# Recognizing a basic surface on a RelE/ParE family toxin

Lysine and arginine pose a double problem for a binder: their charged tips favor water or an opposite charge, while their hydrocarbon stems can lie against nonpolar groups. The site considered here, on a type II toxin-antitoxin system RelE/ParE family toxin from Methanomicrobia, mixed many such residues with aromatic and aliphatic ones, on helices beside a short stretch of strand.

Target sequence: MTYNVIAHPRVQKDFKKLYRKDKVRYAHLKKRLKILAENPEVGKPLRNVLKGKWRVHIGSSVLIYEIDKKNNRIVLLDFEHHDKVYK

Starting antibody Fv: VH: QVQLVQSGAEVKKPGSSVKVSCKASGYTFTDHDMNWVRQAPGQGLEYLGIIDPEDGKTNYNEKFKGRVTITADKSTSTAYMELSSLRSEDTAVYYCARDGQYDNYPFNGMDVWGQGTMVTVSS VL: DVVMTQSPLSLPVTLGQPASISCRSSQSDADSLFPVGLYWFQQRPGQSPRRLIYQVSNRDSGVPDRFSGSGSGTDFTLKISRVEAEDVGVYYCMQQVEDRRTFGQGTKLEIK

Structure prediction before any mutation:
Amino acid sequence: MTYNVIAHPRVQKDFKKLYRKDKVRYAHLKKRLKILAENPEVGKPLRNVLKGKWRVHIGSSVLIYEIDKKNNRIVLLDFEHHDKVYK
Amino acid sequence: QVQLVQSGAEVKKPGSSVKVSCKASGYTFTDHDMNWVRQAPGQGLEYLGIIDPEDGKTNYNEKFKGRVTITADKSTSTAYMELSSLRSEDTAVYYCARDGQYDNYPFNGMDVWGQGTMVTVSS
Amino acid sequence: DVVMTQSPLSLPVTLGQPASISCRSSQSDADSLFPVGLYWFQQRPGQSPRRLIYQVSNRDSGVPDRFSGSGSGTDFTLKISRVEAEDVGVYYCMQQVEDRRTFGQGTKLEIK
């Protein structure tokens, strides 16, 4: 079963910036998102204030998401890419 | 109301260059990529390239072999397309068109178009 | 490079009748993660192009529901259920892969 991937607008903006700055990392991101869409529980479930959310590393970046099994979708909530941390 | 207003028609000689402007209003200029497309008389649409006005990064159609330059001026919310070494086959209407932003998708092609700028290259 | 082939190139239609325009891409968008980047534009005589359909089947705001898009893989279709006089013009498909865009050659719709 493959989940539909839905990205929050701020994540969409971050993905566009990554594509423009580093197409190799963007291609890697796309491959990892395809794996996630096929098996969303490969990530780490989060606890406490982030309960119900999940985390997966994509290279040096972190993706935060929710799994909506009822609607067969993954909602991407936040993405911290490498350039944001060091530039 | 989102609006793209282009500069007026131009008549140019072969070998010269033309620079067409596209002034954006009604939205945050740096939030939307800007495209350039041309249409020769009686012919179809031909894609030229794109700019991200926030950082000035561009991607061009290979066909134009470095003859096209797309720039953006954030302070005036204006994009520019310059085509050099003009030939008669460059006679066309040149359009600017912005990318849309829709929920859930990072790329969303050309939702608003300018009125077009006729460029005539006379031999 | 991607080649987009439209069929037919000329489409005379009787008012009130349906119309169908085909668009075929030389390359499938094998990356199914994001919505398929297939778009339809309308250009009325003497006007700038106007986007009708984005991402295969989504109508833009203000586009009548008599317009519909469908397709997958390399084959896509724009349908007009009942052609009206205002529908006269040239229709273009466009394939988008991120910021790379290629137009079809256009289909001229006219009332016979």

All structures were predicted, and all binding outcomes were computed from them rather than measured. The prefixes H: and L: mark the binder's heavy and light chains, and target residues carry no prefix. Numbering is sequential along each chain.

## CDR-H2 and the helical face

In trial 1, the variant with H:K57L and L:A30D was predicted to bind far better than the start. H:Lys57 had only grazed Arg20 and Lys21, whereas leucine lay against Lys17, Arg20 and Lys21, plausibly replacing charge repulsion with nonpolar contact. L:Asp30 brushed Lys34, where alanine had made no lasting contact, and H:Glu54 lost its salt bridge to Lys17. Neither mutation could be credited alone, and both entered the current lead.

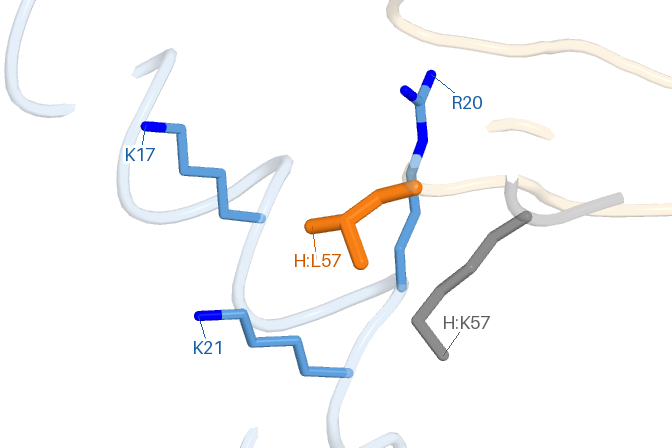
H:K57L beside Lys17, Arg20 and Lys21, with the old side chain in gray, the new one in orange and target residues in blue. In every panel, a dashed line is a polar contact in that particular model; the text goes by what most predictions agree on, which may be fewer bonds.

Swapping in H:I50F and L:L33V in trial 2 gave a stronger predicted binder. Phenylalanine rested against Arg20, which isoleucine had scarcely reached. The pose shifted, and L:Val33 met Val5, Leu33 and Lys34, where leucine had met Phe15, Tyr26, Lys30 and Leu33. Salt bridges formed from H:Asp52 to Arg20 and from H:Glu54 to Lys17, although H:Leu57 drew away from Lys17 and Lys21. Both mutations were kept.

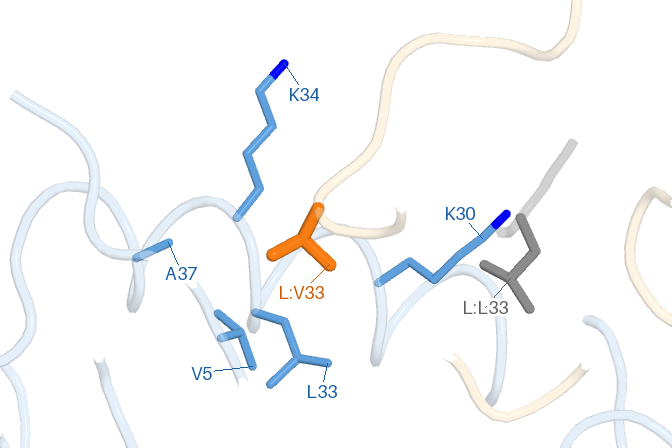
L:L33V near Val5, Leu33 and Lys34, with the old binder laid onto the new pose.

Trial 3 put H:F50Q, H:Q101V and H:Y105H on the target: a predicted improvement. Glutamine replaced the ring's contact with Arg20 by a hydrogen bond, a natural pairing of amide and guanidinium. The other positions were peripheral, with H:Val101 making no steady contact and H:His105 skimming Gln12. Elsewhere, L:Asp99 gained a hydrogen bond to Tyr19. All three mutations were carried forward.

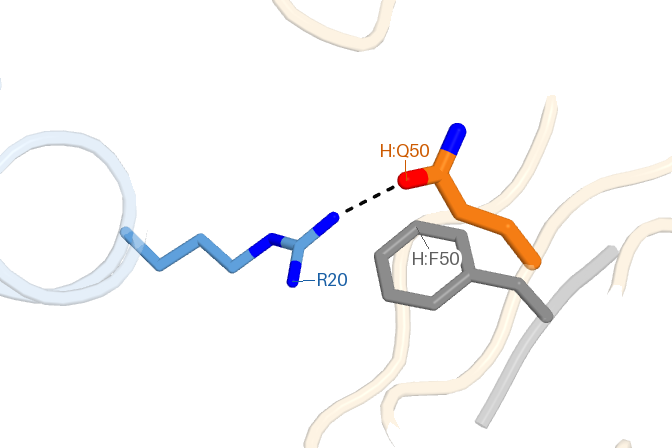
H:F50Q beside Arg20.

## The surroundings of Tyr19

The trial 4 variant, with H:T30Y, H:F107W and L:E98A, was predicted to bind far worse than the current lead. Alanine still touched Tyr19 but gave up the glutamate's contact with Tyr26 and its salt bridge to Lys30. Tryptophan kept Lys16 and lost Tyr19, while H:Tyr30 preserved the backbone hydrogen bond to Lys13. H:Asp103 also let go of the strand at Ile6 and Ala7, so the damage may have had several sources.

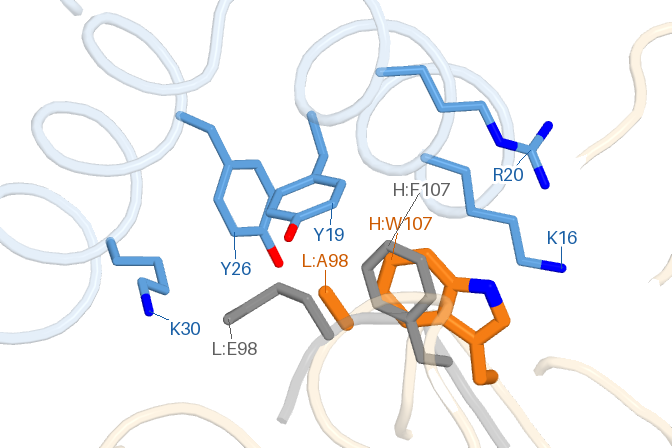
H:F107W and L:E98A among Lys16, Tyr19, Tyr26 and Lys30.

With H:P106A and H:F107Y swapped in for trial 5, the binder ended up much weaker in the prediction. Proline had lain against Phe15, but alanine only grazed Gln12. Tyrosine retained none of the phenylalanine's hold on Lys16 and Tyr19. Losing proline's rigidity or accommodating a new hydroxyl could have displaced the loop, and the pair was discarded.

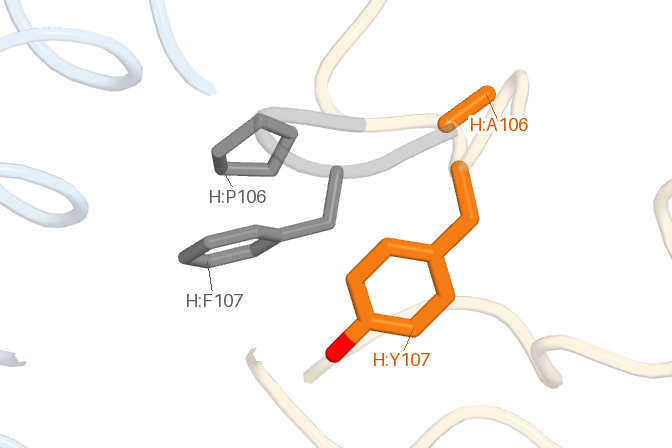
H:P106A and H:F107Y, with the old binder laid onto the new pose and no target residue near enough to draw.

Trial 6 brought H:Q50I and L:R100D: a computed improvement, and a new current lead. The return to isoleucine removed the hydrogen bond to Arg20, and L:Asp100, like the arginine before it, only brushed Tyr19. These local contacts did not explain the gain, though reversing a positive charge may have suited so basic a surface. Farther away, H:Leu57 regained Lys17, H:Phe107 reached Tyr26 and L:Phe34 reached Val5.

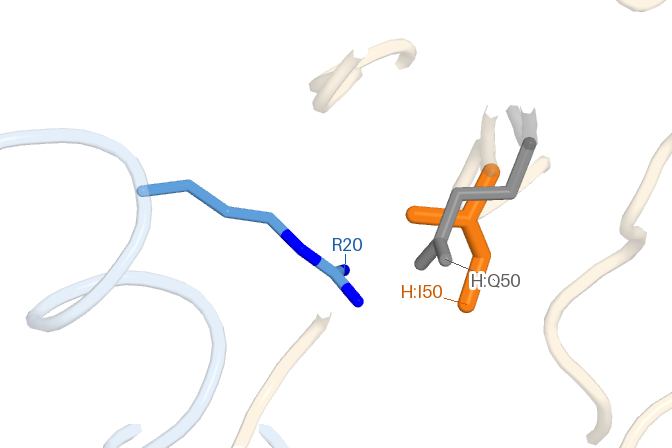
H:Q50I beside Arg20.

In trial 7, the H:D103M and L:E98Y variant bound far worse in the model and was dropped. Methionine kept a backbone hydrogen bond to Gln12 but lost the aspartate's contact with Ile6 and its main-chain pairing with Ala7. L:Tyr98 stayed against Tyr19 and Tyr26 and hydrogen-bonded to the latter, but a neutral ring could not replace the salt bridge to Lys30.

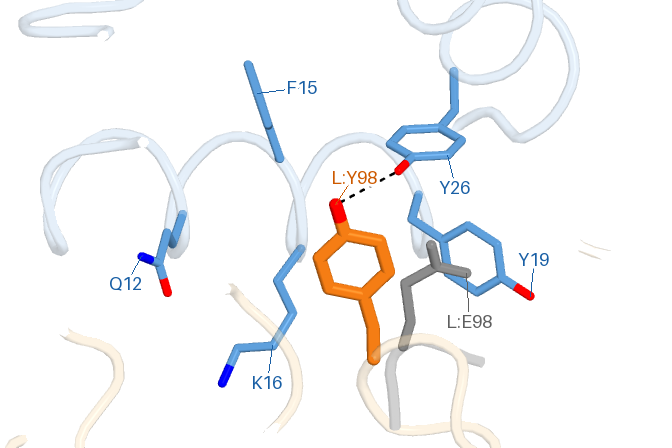
L:E98Y near Phe15, Tyr19 and Tyr26, with the old binder laid onto the new pose.

## The strand edge and the helix flanks

Swapping in H:L57G, H:Y102F and H:H105F in trial 8 left a weaker predicted binder. Glycine had no side chain to cover Lys17, Arg20 and Lys21, and H:Phe102 lacked the tyrosine's backbone hydrogen bond to Gln12. H:Phe105 reached Ile6, and H:Asn104 took over the strand contacts of H:Asp103, but this rearrangement apparently did not repay the losses. The current lead stood.

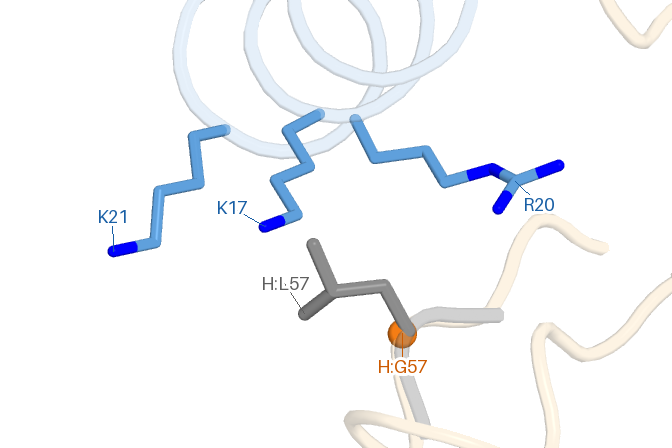
H:L57G beside Lys17, Arg20 and Lys21.

Trial 9 set H:H105L and L:V33W against the target: a predicted impairment. Tryptophan spread across Val5, Ala7, Phe15, Lys30 and Leu33 and paired its backbone with Val5, while H:Leu105 found no steady partner. The pose shifted, however, and H:Thr30 and H:Asp52 lost their bonds to Lys13. A richer local fit seemed to have cost contacts elsewhere, and neither mutation was kept.

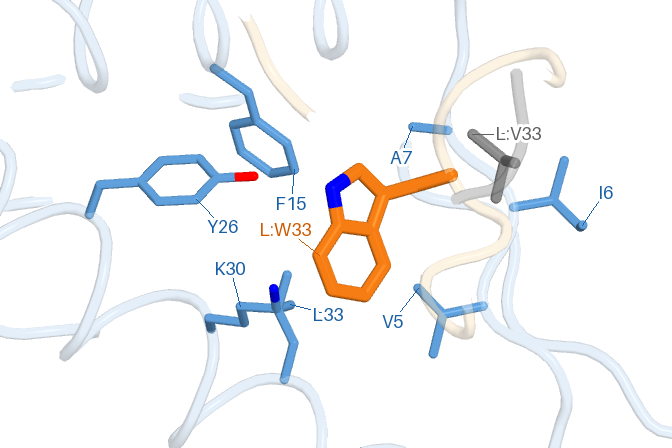
L:V33W among Val5, Ala7, Phe15, Lys30 and Leu33, with the old binder laid onto the new pose.

The H:D103Y and H:N104S variant of trial 10 was expected to bind worse than the current lead. Tyrosine preserved the main-chain bond to Ala7 but leaned on Pro9 instead of Ile6 and lost the hydrogen bond to Gln12. Serine, like asparagine, only skimmed the strand. Backbone pairing survived, so the altered fit or the lost negative charge may have mattered. Both mutations were set aside.

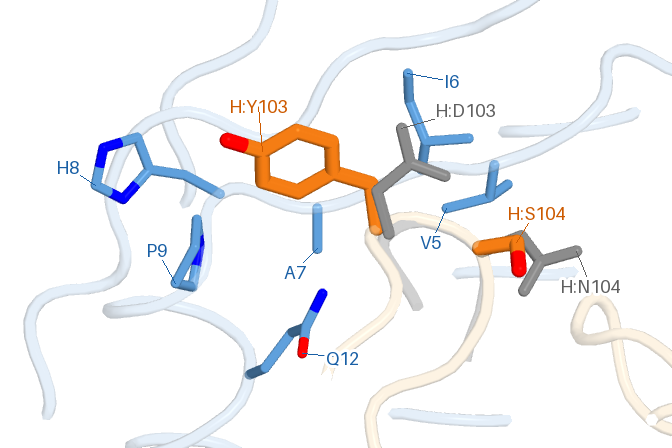
H:D103Y and H:N104S near Val5, Ile6, Ala7, Pro9 and Gln12.

With H:D103L, H:F107Q and L:D29W swapped in for trial 11, the modelled binder became much weaker. None of the new residues held a steady contact. The strand pairing of H:Asp103, the ring contacts of H:Phe107 and the salt bridge from L:Asp29 to Lys30 all disappeared. New hydrogen bonds elsewhere, including one from H:Asn59 to Lys23, apparently fell short of compensating, and the variant was rejected.

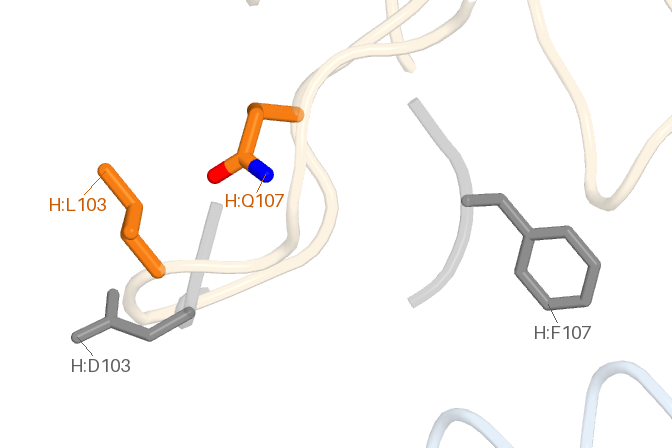
H:D103L and H:F107Q, with the old binder laid onto the new pose and no target residue near enough to draw.

Trial 12 tested H:L57D and L:V33Y: a computed impairment, leaving the current lead unchanged. Despite its complementary charge, aspartate formed no salt bridge and merely grazed Arg20, which suggested that leucine's nonpolar surface suited this spot better. L:Tyr33 kept the valine's partners, added Ala37 and hydrogen-bonded to the backbones of Val5 and Lys30, but neighboring L:Phe34 lost Phe15.

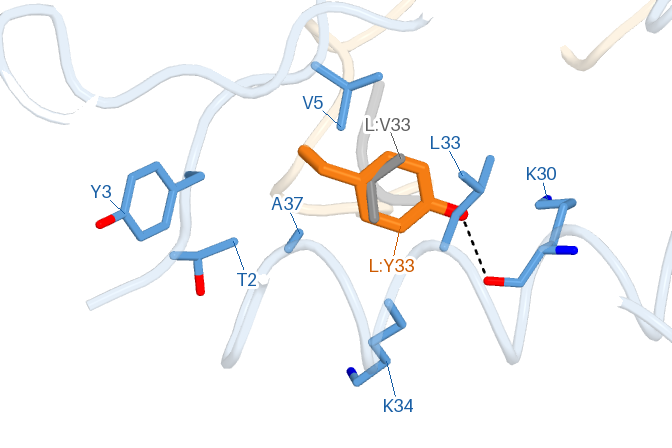
L:V33Y among Val5, Lys30, Leu33, Lys34 and Ala37.

## Lys13 and the aromatic patch

In trial 13, the variant with H:D52Y, H:N59F and L:E98H was predicted to bind far worse. H:Tyr52 still touched and hydrogen-bonded to Lys13, and L:His98 did likewise with Tyr26, but the salt bridges to Lys13 and Lys30 were gone. H:Phe59 lost the asparagine's faint contact with Tyr19 and Lys23. Neutral hydrogen bonds appeared to be poor substitutes for ion pairs here, and nothing was carried forward.

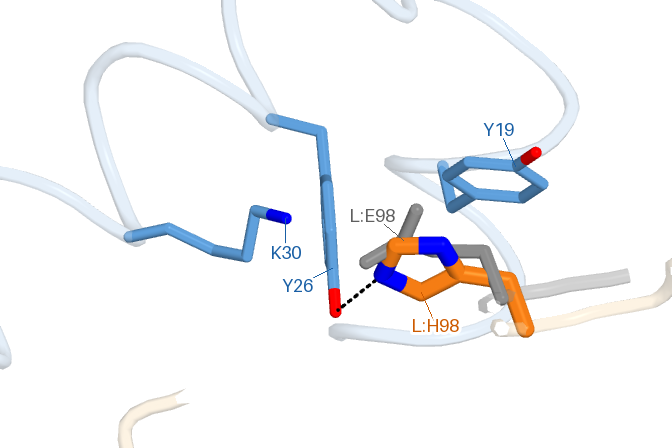
L:E98H beside Tyr19, Tyr26 and Lys30.

Swapping in H:V101Y, L:V33F and L:F34V in trial 14 produced a much weaker predicted binder. L:Val34 reached none of the nonpolar patch of Val5, Phe15 and Leu33 that phenylalanine had covered. The ring of L:Phe33 lay instead against Lys30, Leu33 and Lys34, so it apparently could not stand in for its neighbor. H:Tyr101 made no lasting contact, and the current lead was retained.

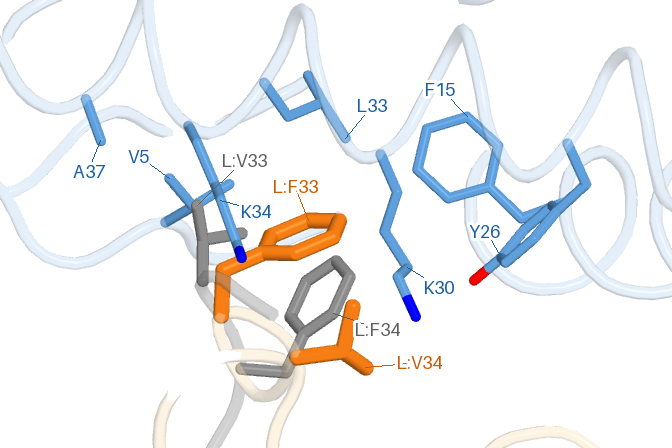
L:V33F and L:F34V near Val5, Phe15, Lys30, Leu33 and Lys34.

Trial 15 put H:E54W, H:F107M and L:E98Y on the target: a large predicted impairment. Tryptophan forfeited the salt bridge to Lys13, and flexible methionine held none of the ring's partners. L:Tyr98 extended over Phe15, Lys16, Tyr19 and Tyr26 but lacked the ion pair with Lys30. Its broader contact evidently did not offset the losses, and the mutations were dropped.

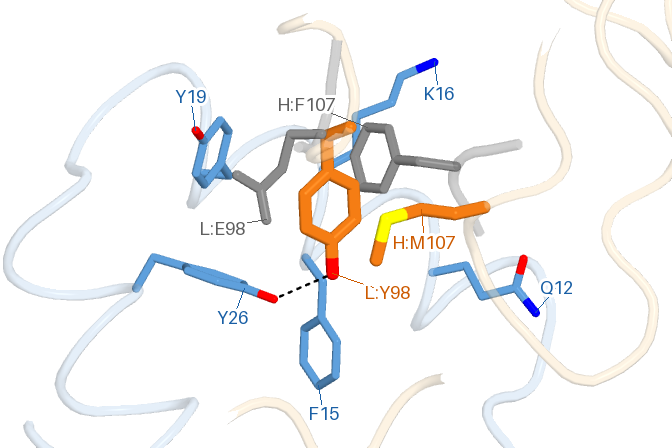
L:E98Y and H:F107M near Phe15, Lys16, Tyr19 and Tyr26, with the old binder laid onto the new pose.

## The whole interface

The best design of the series was that of trial 6, predicted to bind far better than the start. It carried H:K57L, H:Q101V, H:Y105H, L:A30D, L:L33V and L:R100D, with H:Ile50 restored.

Final sequence: VH: QVQLVQSGAEVKKPGSSVKVSCKASGYTFTDHDMNWVRQAPGQGLEYLGIIDPEDGLTNYNEKFKGRVTITADKSTSTAYMELSSLRSEDTAVYYCARDGVYDNHPFNGMDVWGQGTMVTVSS VL: DVVMTQSPLSLPVTLGQPASISCRSSQSDDDSVFPVGLYWFQQRPGQSPRRLIYQVSNRDSGVPDRFSGSGSGTDFTLKISRVEAEDVGVYYCMQQVEDDRTFGQGTKLEIK

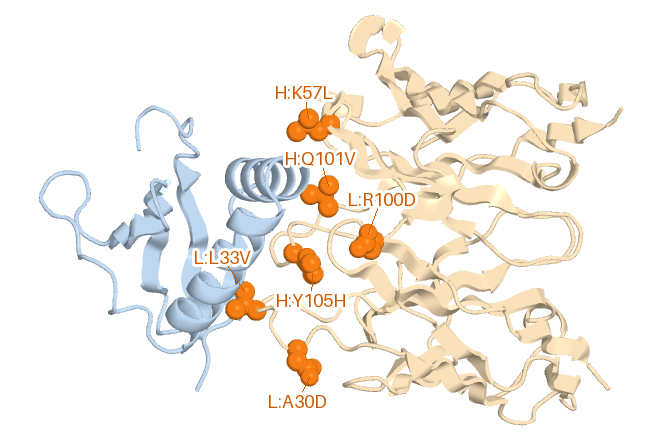
The final complex, with the target in pale blue, the binder in pale orange and side chains that differ from the start as orange spheres.

Because mutations always came in groups, preferences at single positions remain inferences. The predictions favored carboxylates facing the basic residues: H:Asp33 at Lys16 and Arg20, H:Asp52 and H:Glu54 at Lys13, L:Asp29 and L:Glu98 at Lys30, L:Asp31 at Lys34 and L:Asp99 at Arg20. They also favored H:Asp103 along the strand edge.

For nonpolar contact, they favored H:Pro106 and L:Phe34 around Phe15, H:Phe107 against Tyr19 and Tyr26, H:Leu57 along the basic side chains, and a compact L:Val33. Position H:50 showed no clear preference. The changes to avoid, on these predictions, were removing the contacting acids, replacing H:Phe107 or L:Phe34, and placing an aromatic ring at L:33, even where the newcomer made more contacts of its own.